Editing an antibody Fv against a Psychrobacter DUF2188 protein

The starting design is an antibody Fv modelled against a DUF2188 domain-containing protein from Psychrobacter, with loops from both chains gathered around a target helix and its neighboring strands. All structures and binding outcomes here are predicted, not measured.

Target: MNTKLSGNDLTLAMLERGDEQVWCAVSHKSAEHAMETIINVSSDFIMHIVAFEDGHFLCKEGGRWKYAIPIKKAELTQEEVGL

Starting design: VH: QVQLPESGPRLVKPSETLSLTCSVSGESISSSLRSWTWIRQHPGKGLEWIGNIFVSGIDAYSPSLKTRLTISIDTSKNQFYLRLNSATAADTAVYYCARFSYVRNDDYNIVLQDAVWGQGTTVTVSS VL: DIVMTQSPLSLPVTPGEPASISCRSSQSLYSEYRPTSLDWYLQKPGQSPQLLIYLVSKRYSGVPDRFSGSGSGTYFTLKISRVEAEDVGVYYCMQSYTKYPTFGQGTKVEIK

Co-folded model of the target and the binder:
């Protein structure tokens, strides 16, 4: 059975496979807190994670976070663009 | 089945605090990715979102009300509250509590899963 | 901050005929990390609002397929292909793109 990585573990795995950066929702508190910050389209807590040191994720924008949950780019549909 | 009955005084005097309780049954208010929300509707008017809170402590208040408004959760009672200070006649409305639940899945970073509304309680602010 | 403007505000309809309601936002609701958060609610007479459409075009569970939503950016439409008597009430669009969600003014649909 495959174990599906999520949350911090997925971010770490993407860094370990050699990704230069991982686009993430971040938080000091929890994975759930990180995801709740994006419910109302808040970019203040969307970061590009580049490393993990001393129990914290380091972001390109500067700063350190205990939680970094990978996010993906939202796809546009033909209907959304009026086609 | 989630139910969200609202309760509190039906009549509030001007300058006093409007206080309402939403009692949550059918799920724990401690569940994550749940927006515990207050919405109101003035007589003969449309819906107005006024504020929300997540159990994590994230909250947001309508800019027009935020200087007077507090929303809070009591997880031990499975309830959340509306407190609106310095009430005026303009605060007369039907007040709804609502719960919006969200999920993350393979298709979406975050997406609305469900919306549940209380039946509403009328609050009149008058002398 | 985001003003949602519905048109028309009153929509008398003949049963069996199509109906269309538009909703325009004062700024784009596009997001690069979540789908467009534009929802439609119906408030039937004497009832609480109920969710019809979420994410612009997705029908909520139990909503008949005569309801459809479309749009992008700043302009969105709810269509009812064949209006039934049970469809009367006030329809609201709502954006939750910002942390300050806002509703449109409402469109009252009634049988003429």
């Amino acid at each position: 059975m495959n174990t599906k990585l999520s949350g911090n573990d997925l971010t770490l795995a993407m860094l370990e496979r050699g990704d230069e950066q991982v686009w993430c929702a971040v938080s000091h508190k929890s994975a759930e807190h990180a995801m709740e910050t994006i419910i109302n389209v808040s970019s203040d807590f969307i970061m590009h994670i580049v490393a993990f040191e001393d129990g914290h994720f380091l972001c390109k924008e500067g700063g350190r976070w205990k939680y970094a949950i990978p996010i993906k780019k939202a796809e546009l549909t033909q209907e959304e663009v009026g086609l | 089945q989630v139910q969200l009955p609202e309760s509190g005084p039906r009549l509030v005097k001007p300058s006093e605090t409007l206080s309402l309780t939403c009692s949550v049954s059918g799920e724990s208010i401690s569940s994550s990715l749940r927006s515990w929300t207050w919405i109101r509707q003035h007589p003969g008017k449309g819906l107005e979102w006024i504020g929300n809170i997540f159990v994590s402590g994230i909250d947001a208040y309508s800019p027009s009300l935020k200087t007077r408004l507090t929303i809070s959760i009591d997880t031990s009672k499975n309830q959340f509250y509306l407190r609106l200070n310095s009430a005026t006649a303009a605060d007369t409305a039907v007040y709804y509590c609502a719960r919006f639940s969200y999920v993350r899945n393979d298709d979406y970073n975050i997406v609305l899963q469900d919306a549940v509304w209380g039946q509403g309680t009328t609050v009149t602010v008058s002398s | 901050d985001i003003v949602m403007t519905q048109s028309p505000l009153s929509l008398p309809v003949t049963p069996g005929e199509p109906a269309s309601i538009s909703c325009r936002s004062s700024q784009s609701l596009y997001s690069e990390y979540r789908p467009t958060s534009l929802d439609w609610y119906l408030q039937k007479p004497g009832q609480s609002p109920q969710l019809l459409i979420y994410l612009v075009s997705k029908r909520y569970s139990g909503v008949p397929d005569r309801f459809s939503g479309s749009g992008s950016g700043t302009y969105f439409t709810l269509k009812i292909s064949r209006v039934e008597a049970e469809d009367v009430g006030v329809y609201y669009c709502m954006q939750s793109y910002t942390k300050y969600p806002t509703f449109g003014q409402g469109t009252k649909v009634e049988i003429k």

Numbering is sequential along each chain. Antibody residues are marked heavy or light, and all others belong to the target.

Heavy L33, F54, S56 and I58 surround E36 on the helix, while heavy Y102, heavy I110 and light R34 converge on I39. Light Y33 lies against W23, I38, V41, I46 and I71. From CDR-H3, heavy D106 forms a salt bridge with K4, and heavy R104 and N109 hydrogen-bond to the backbone at P70 and K72. Each trial edits the current lead, the best design so far.

Trial 1 makes heavy Y102M + light E32Q + light Y33S, and predicted affinity falls sharply. No reliable pose emerges. Serine cannot cover the broad hydrophobic surface that light Y33 occupies, a plausible cost, although the other edits also alter side chains touching I39 and W23.

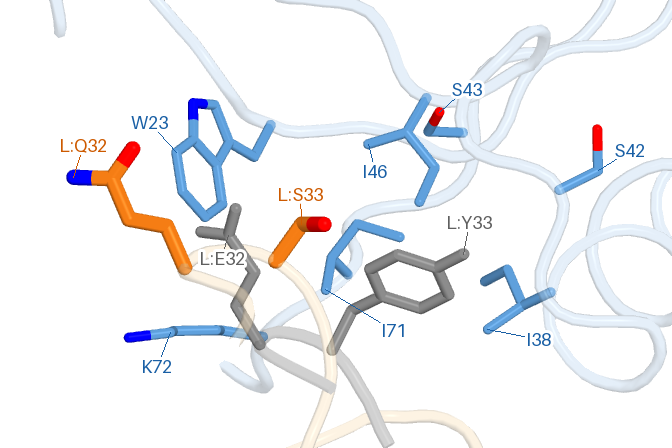
Light Y33S and E32Q near W23, I38 and I46, with old side chains gray, new ones orange and target residues blue. These views use one predicted model apiece and draw its polar contacts as dashes; some don't hold up in repeat predictions, and the text doesn't count them.

Trial 2, heavy F54D + heavy N105D + light T36N, scores far below the current lead. Its placement is uncertain. Of the replaced residues, only heavy F54 makes substantial contact, against E36 and I39. Aspartate there would remove the ring and bring a negative charge toward E36, probably a poor match.

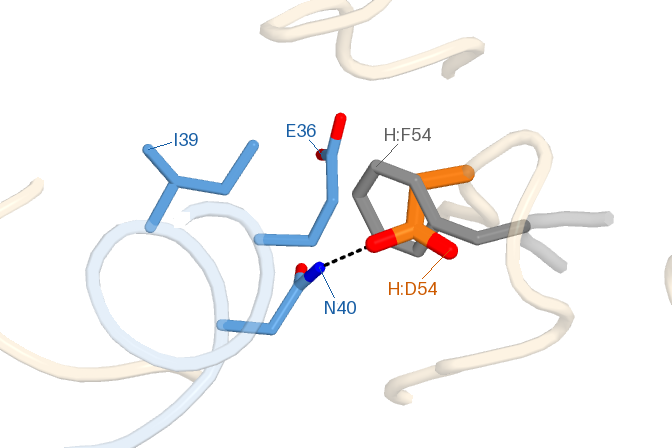
Heavy F54D beside E36, I39 and N40.

With heavy Y102D + heavy I110P + light P35I in trial 3, predicted affinity drops steeply. There is no dependable structure to inspect. Both heavy edits replace side chains resting on I39, and proline may also distort CDR-H3 by restricting its backbone.

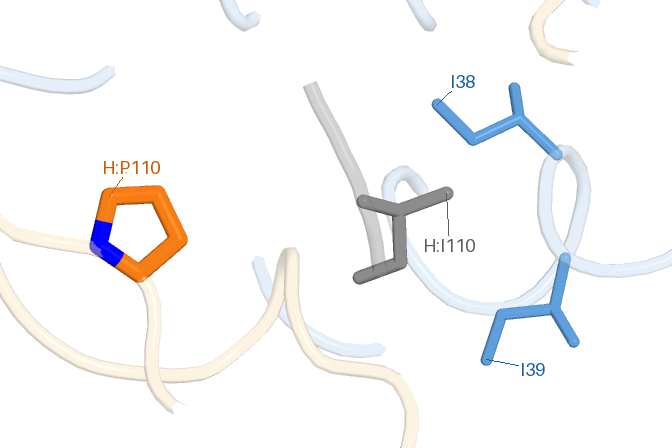
Heavy I110P near I38 and I39, with the variant laid onto the earlier pose.

Trial 4 combines heavy Y102F + heavy I110V + light E32L and scores below the current lead. Heavy F102 still meets I39, but the shorter heavy V110 loses I38, as does light Y33. Light L32 keeps the backbone hydrogen bond with A74 while leaving W23. Thinner packing may explain the decline.

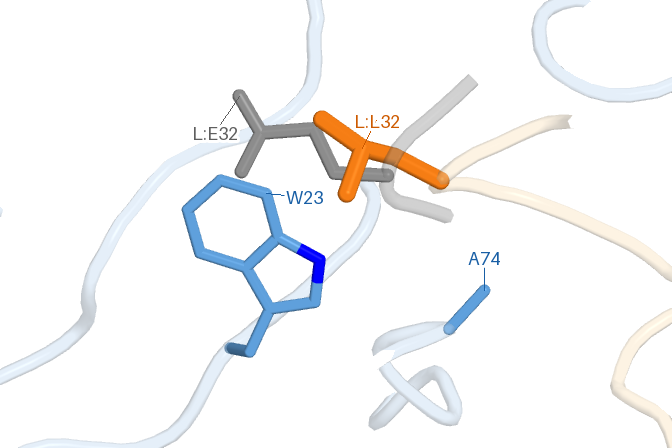
Light E32L beside W23 and A74.

In trial 5, heavy R104I + heavy N105L + light R34M, predicted affinity falls. Heavy I104 and light M34 touch M35 and I38 respectively, but neither can reproduce the arginines' hydrogen bonds to the backbone of P70, I38 and I39. Light Y33 also slips away from I38 and I71, so the cost may be shared.

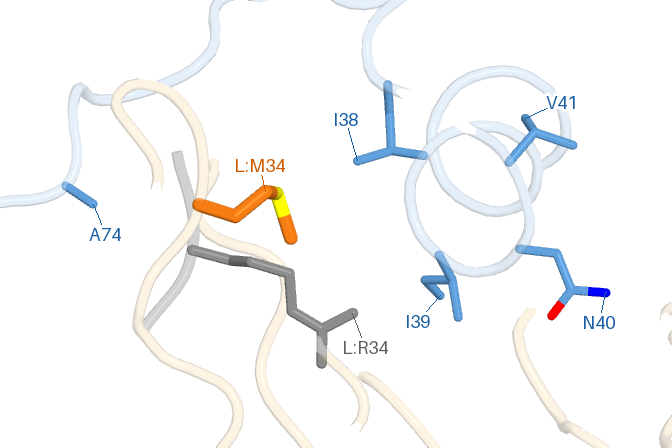
Light R34M near I38, I39 and N40.

Trial 6, heavy I58W + heavy Y102L + light R34I, scores far below the current lead. The complex cannot be placed with confidence. Tryptophan may be too bulky where heavy I58 fits against H33, E36 and T37, and isoleucine at light 34 has no side-chain hydrogen-bond donor.

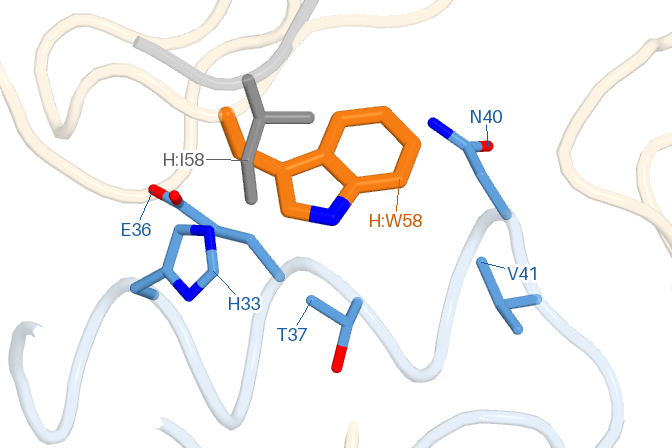
Heavy I58W beside H33, E36 and T37.

Trial 7 makes heavy R104L + heavy Y108L + heavy N109Q, and predicted affinity rises. Where heavy Y108 only grazes K72, leucine nestles against L10, P70, I71 and K72, and its backbone hydrogen-bonds with that of K72. Heavy L104 keeps M35 but gives up the bond to P70, heavy Q109 loses the asparagine's contacts, and light Y33 leaves I71. The new packing probably outweighs these losses, though no edit is tested alone. All three carry forward into the current lead.

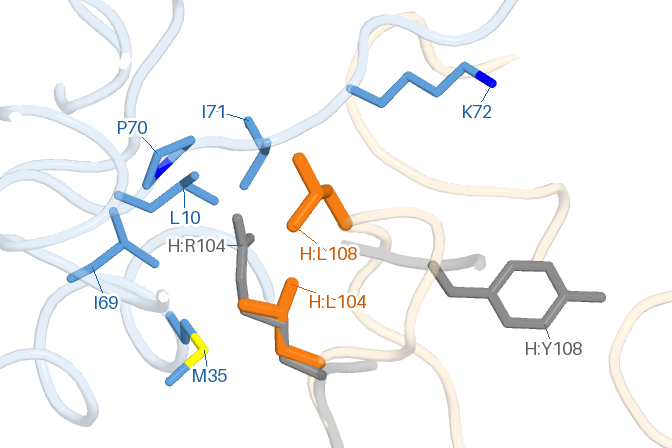
Heavy Y108L and R104L near L10, M35 and P70 to K72, with the old binder laid onto the new pose.

Trial 8, heavy L33M + heavy L108V, scores far below this new lead. No clear pose results. Valine is shorter and branches closer to the backbone, so it may fit poorly between L10 and I71, but methionine could equally disturb the fit of heavy 33 on M35 and E36.

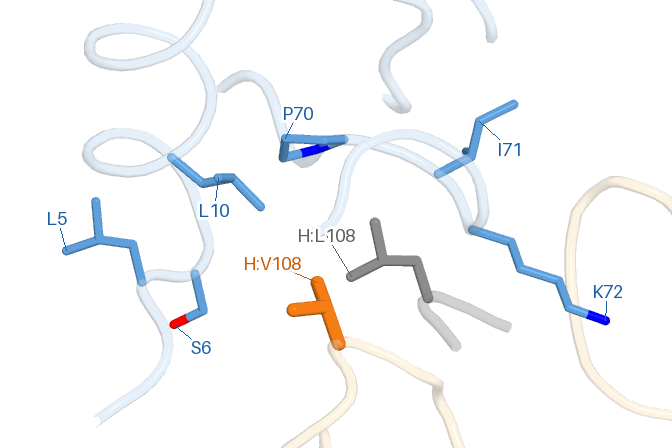
Heavy L108V near L10, P70, I71 and K72.

After heavy S56G + light Y30Q in trial 9, predicted affinity falls a long way. The arrangement of the complex is unresolved. Glycine removes the hydroxyl that bonds to E36 and may loosen CDR-H2. Light Y30 only brushes A74, so its contacts say little about its part in the loss.

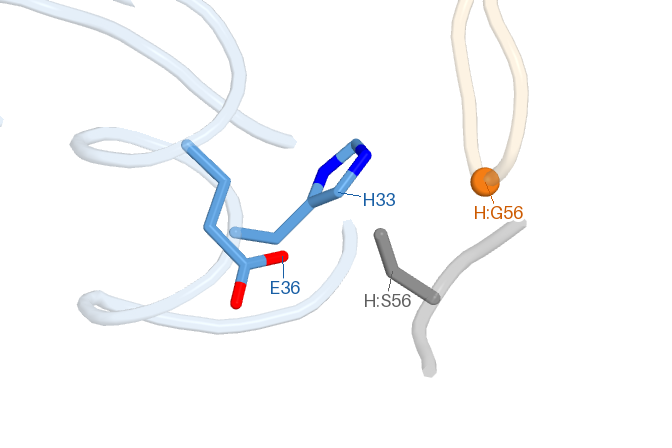
Heavy S56G beside H33 and E36.

Trial 10, heavy I58N + light Y33F, scores about level with the current lead. Heavy N58 trades helix packing for a hydrogen bond to N40, and light F33 shifts from I38 and S43 toward W23, I71 and K73. Elsewhere, heavy S32 and L33 lose E32 and E36, while heavy I110 gains I71 and light R34 bonds to the I38 backbone. The changes appear to cancel, and neither edit is kept.

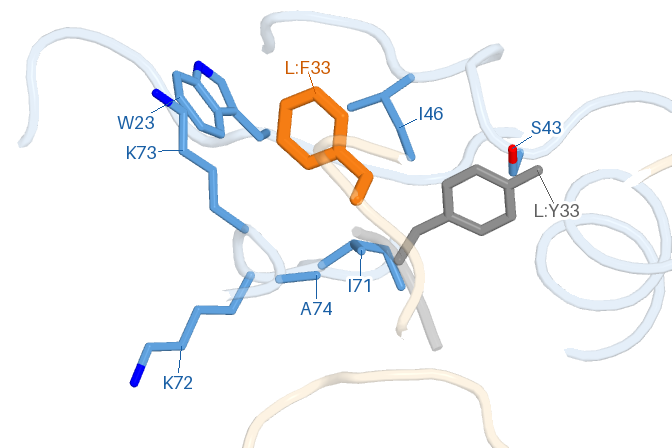
Light Y33F among W23, I46, I71 and K73.

Trial 11 introduces heavy F54R + heavy I110L, and predicted affinity falls sharply. No trustworthy pose is found. Arginine might seem suited to E36, but it replaces a ring that also covers I39 and N40. Leucine meanwhile changes the shape presented to M35, I38 and I39. Either could be responsible.

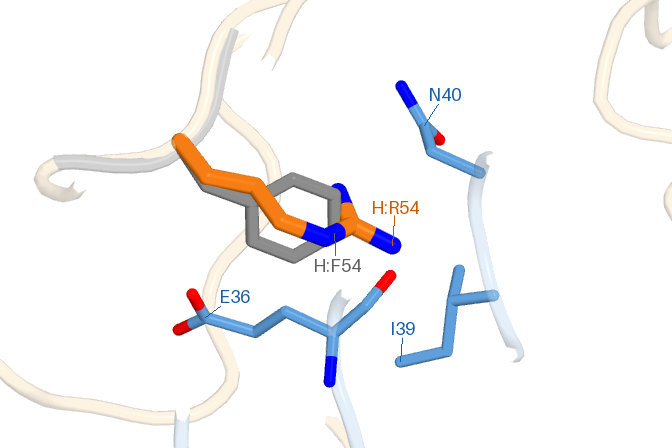
Heavy F54R near E36, I39 and N40, with the variant laid onto the earlier pose.

In trial 12, heavy F54H + light Y30L + light S31R scores far below the current lead. Heavy H54 retains E36 and I39 and hydrogen-bonds to N40, light L30 reaches L76, and light R31 stays peripheral. Light Y33 loses I38, but the contacts do not explain so large a drop.

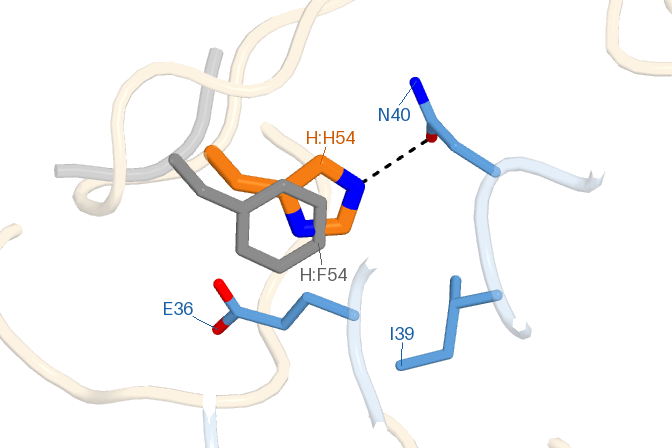
Heavy F54H beside E36, I39 and N40.

With heavy I58V + light Y30F in trial 13, predicted affinity rises. Heavy V58 keeps E36, T37 and N40 while releasing H33. Light F30 lies along A74, E75 and L76, where tyrosine only skims A74, perhaps because the ring settles more easily without its hydroxyl. The heavy D59 backbone also bonds to N40, and light S72 meets E80. The pair carries forward.

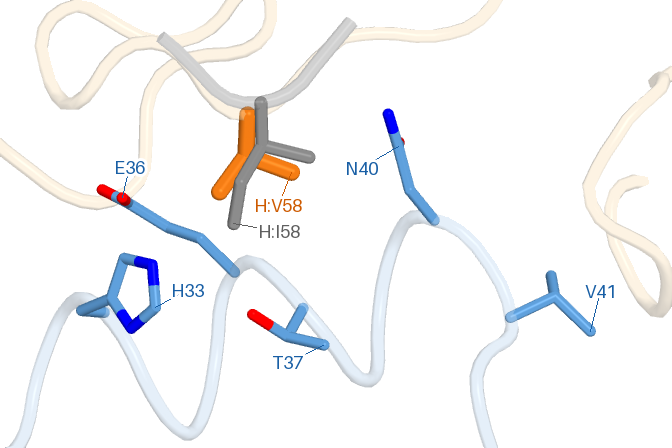
Heavy I58V near H33, E36, T37 and N40.

Trial 14, heavy S101A + light Y33V + light Y97S, scores above the current lead. Light V33 holds I38 and I46 and exchanges S43 for V41, suggesting that a compact nonpolar side chain suits this patch. The other edited positions make little or no contact but could influence loop shape. Although heavy D59 loses its bond to N40, this becomes the current lead.

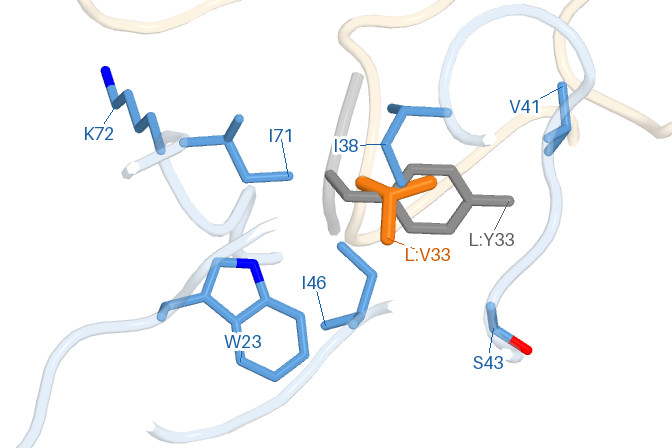
Light Y33V among I38, V41 and I46.

Trial 15 makes heavy L33F + light R34W + light S96N, and predicted affinity drops steeply. Both rings spread further, heavy F33 to E32 and I39, and light W34 to V41, S42, S43 and I46. However, light 34 leaves I39, light F30 loses A74 and E75, and light E32 loses a salt bridge with K73. The added bulk may displace CDR-L1.

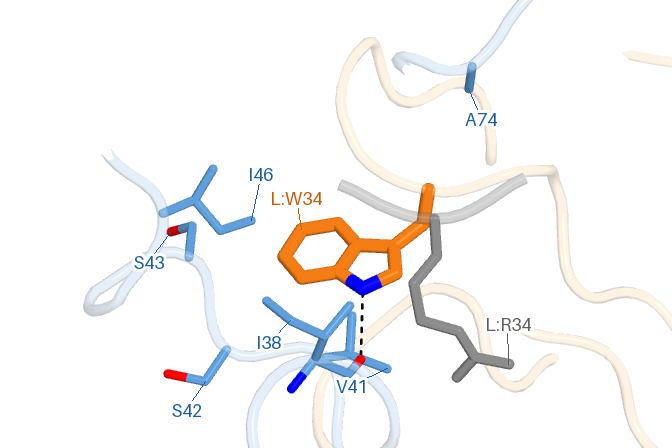
Light R34W near I38, V41 and I46, with the old binder laid onto the new pose.

Trial 16, heavy S32M + heavy I110R + light T98S, scores far below the current lead. It yields no convincing pose. A likely difficulty is arginine's charge among nonpolar M35, I38 and I39, though the accompanying edits may contribute.

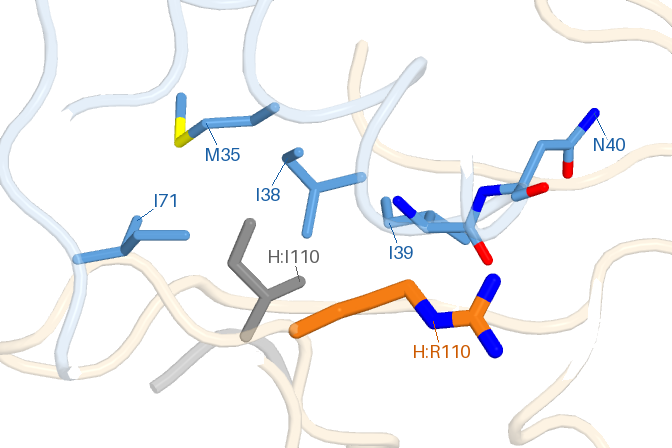
Heavy I110R near M35, I38 and I39, with the variant laid onto the earlier pose.

In trial 17, heavy D106E + heavy L108G + light T98N, predicted affinity falls sharply. Heavy E106 preserves the salt bridge with K4, and light N98 stays marginal. Heavy G108 keeps the backbone bond with K72 but loses all the leucine's packing, which suggests that this bond cannot substitute for the side chain.

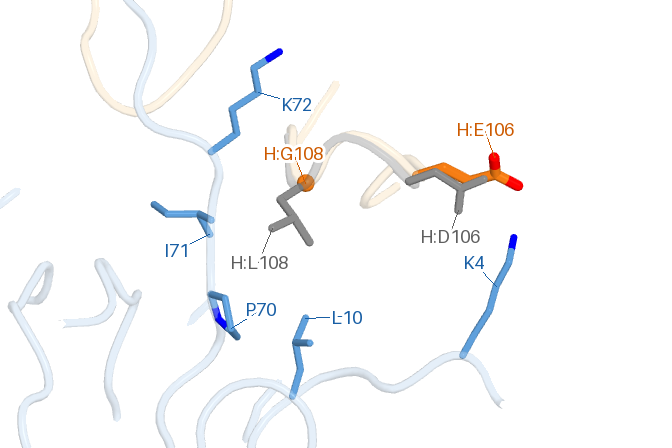
Heavy L108G and D106E near K4, L10 and P70 to K72.

The best design is the lead from trial 14, which scores far above the start and has a confidently predicted interface. It carries heavy I58V + S101A + R104L + Y108L + N109Q and light Y30F + Y33V + Y97S.

Final design: VH: QVQLPESGPRLVKPSETLSLTCSVSGESISSSLRSWTWIRQHPGKGLEWIGNIFVSGVDAYSPSLKTRLTISIDTSKNQFYLRLNSATAADTAVYYCARFAYVLNDDLQIVLQDAVWGQGTTVTVSS VL: DIVMTQSPLSLPVTPGEPASISCRSSQSLFSEVRPTSLDWYLQKPGQSPQLLIYLVSKRYSGVPDRFSGSGSGTYFTLKISRVEAEDVGVYYCMQSSTKYPTFGQGTKVEIK

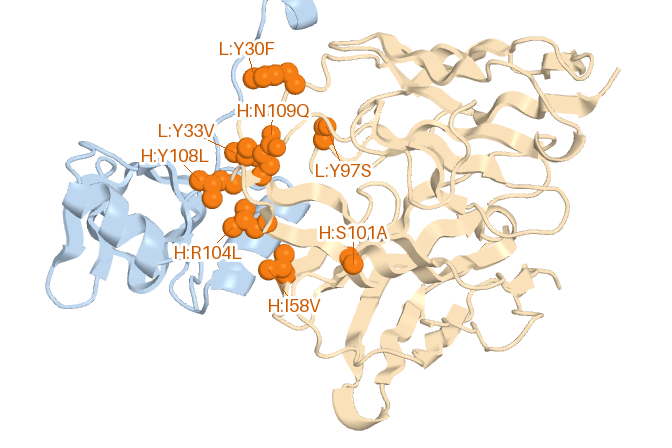
The final complex, with the target pale blue, the binder pale orange and side chains that differ from the start as orange spheres.

For this target, the predictions favor closely fitted nonpolar side chains, with the caution that every edit is tested in company. Heavy L33, F54, Y102, L104 and I110 cover the helix from M35 to I39, with a compact valine at heavy 58 alongside. Leucine at heavy 108 spans L10 and P70 to K72, valine at light 33 suffices for I38, V41 and I46, and phenylalanine at light 30 covers A74 to L76. Around that packing, the favored designs keep polar partners: heavy S56 for E36, acidic heavy 106 and light 32 for K4 and K73, and light R34 for the I39 backbone.

The predictions argue against charge at heavy 54 or 110, shortening heavy 108, replacing light R34, and tryptophan at heavy 58. Even conservative changes at heavy 33, 54 and 110 appear only in lower-scoring variants, so precise shape seems to matter more than simply touching more of the target.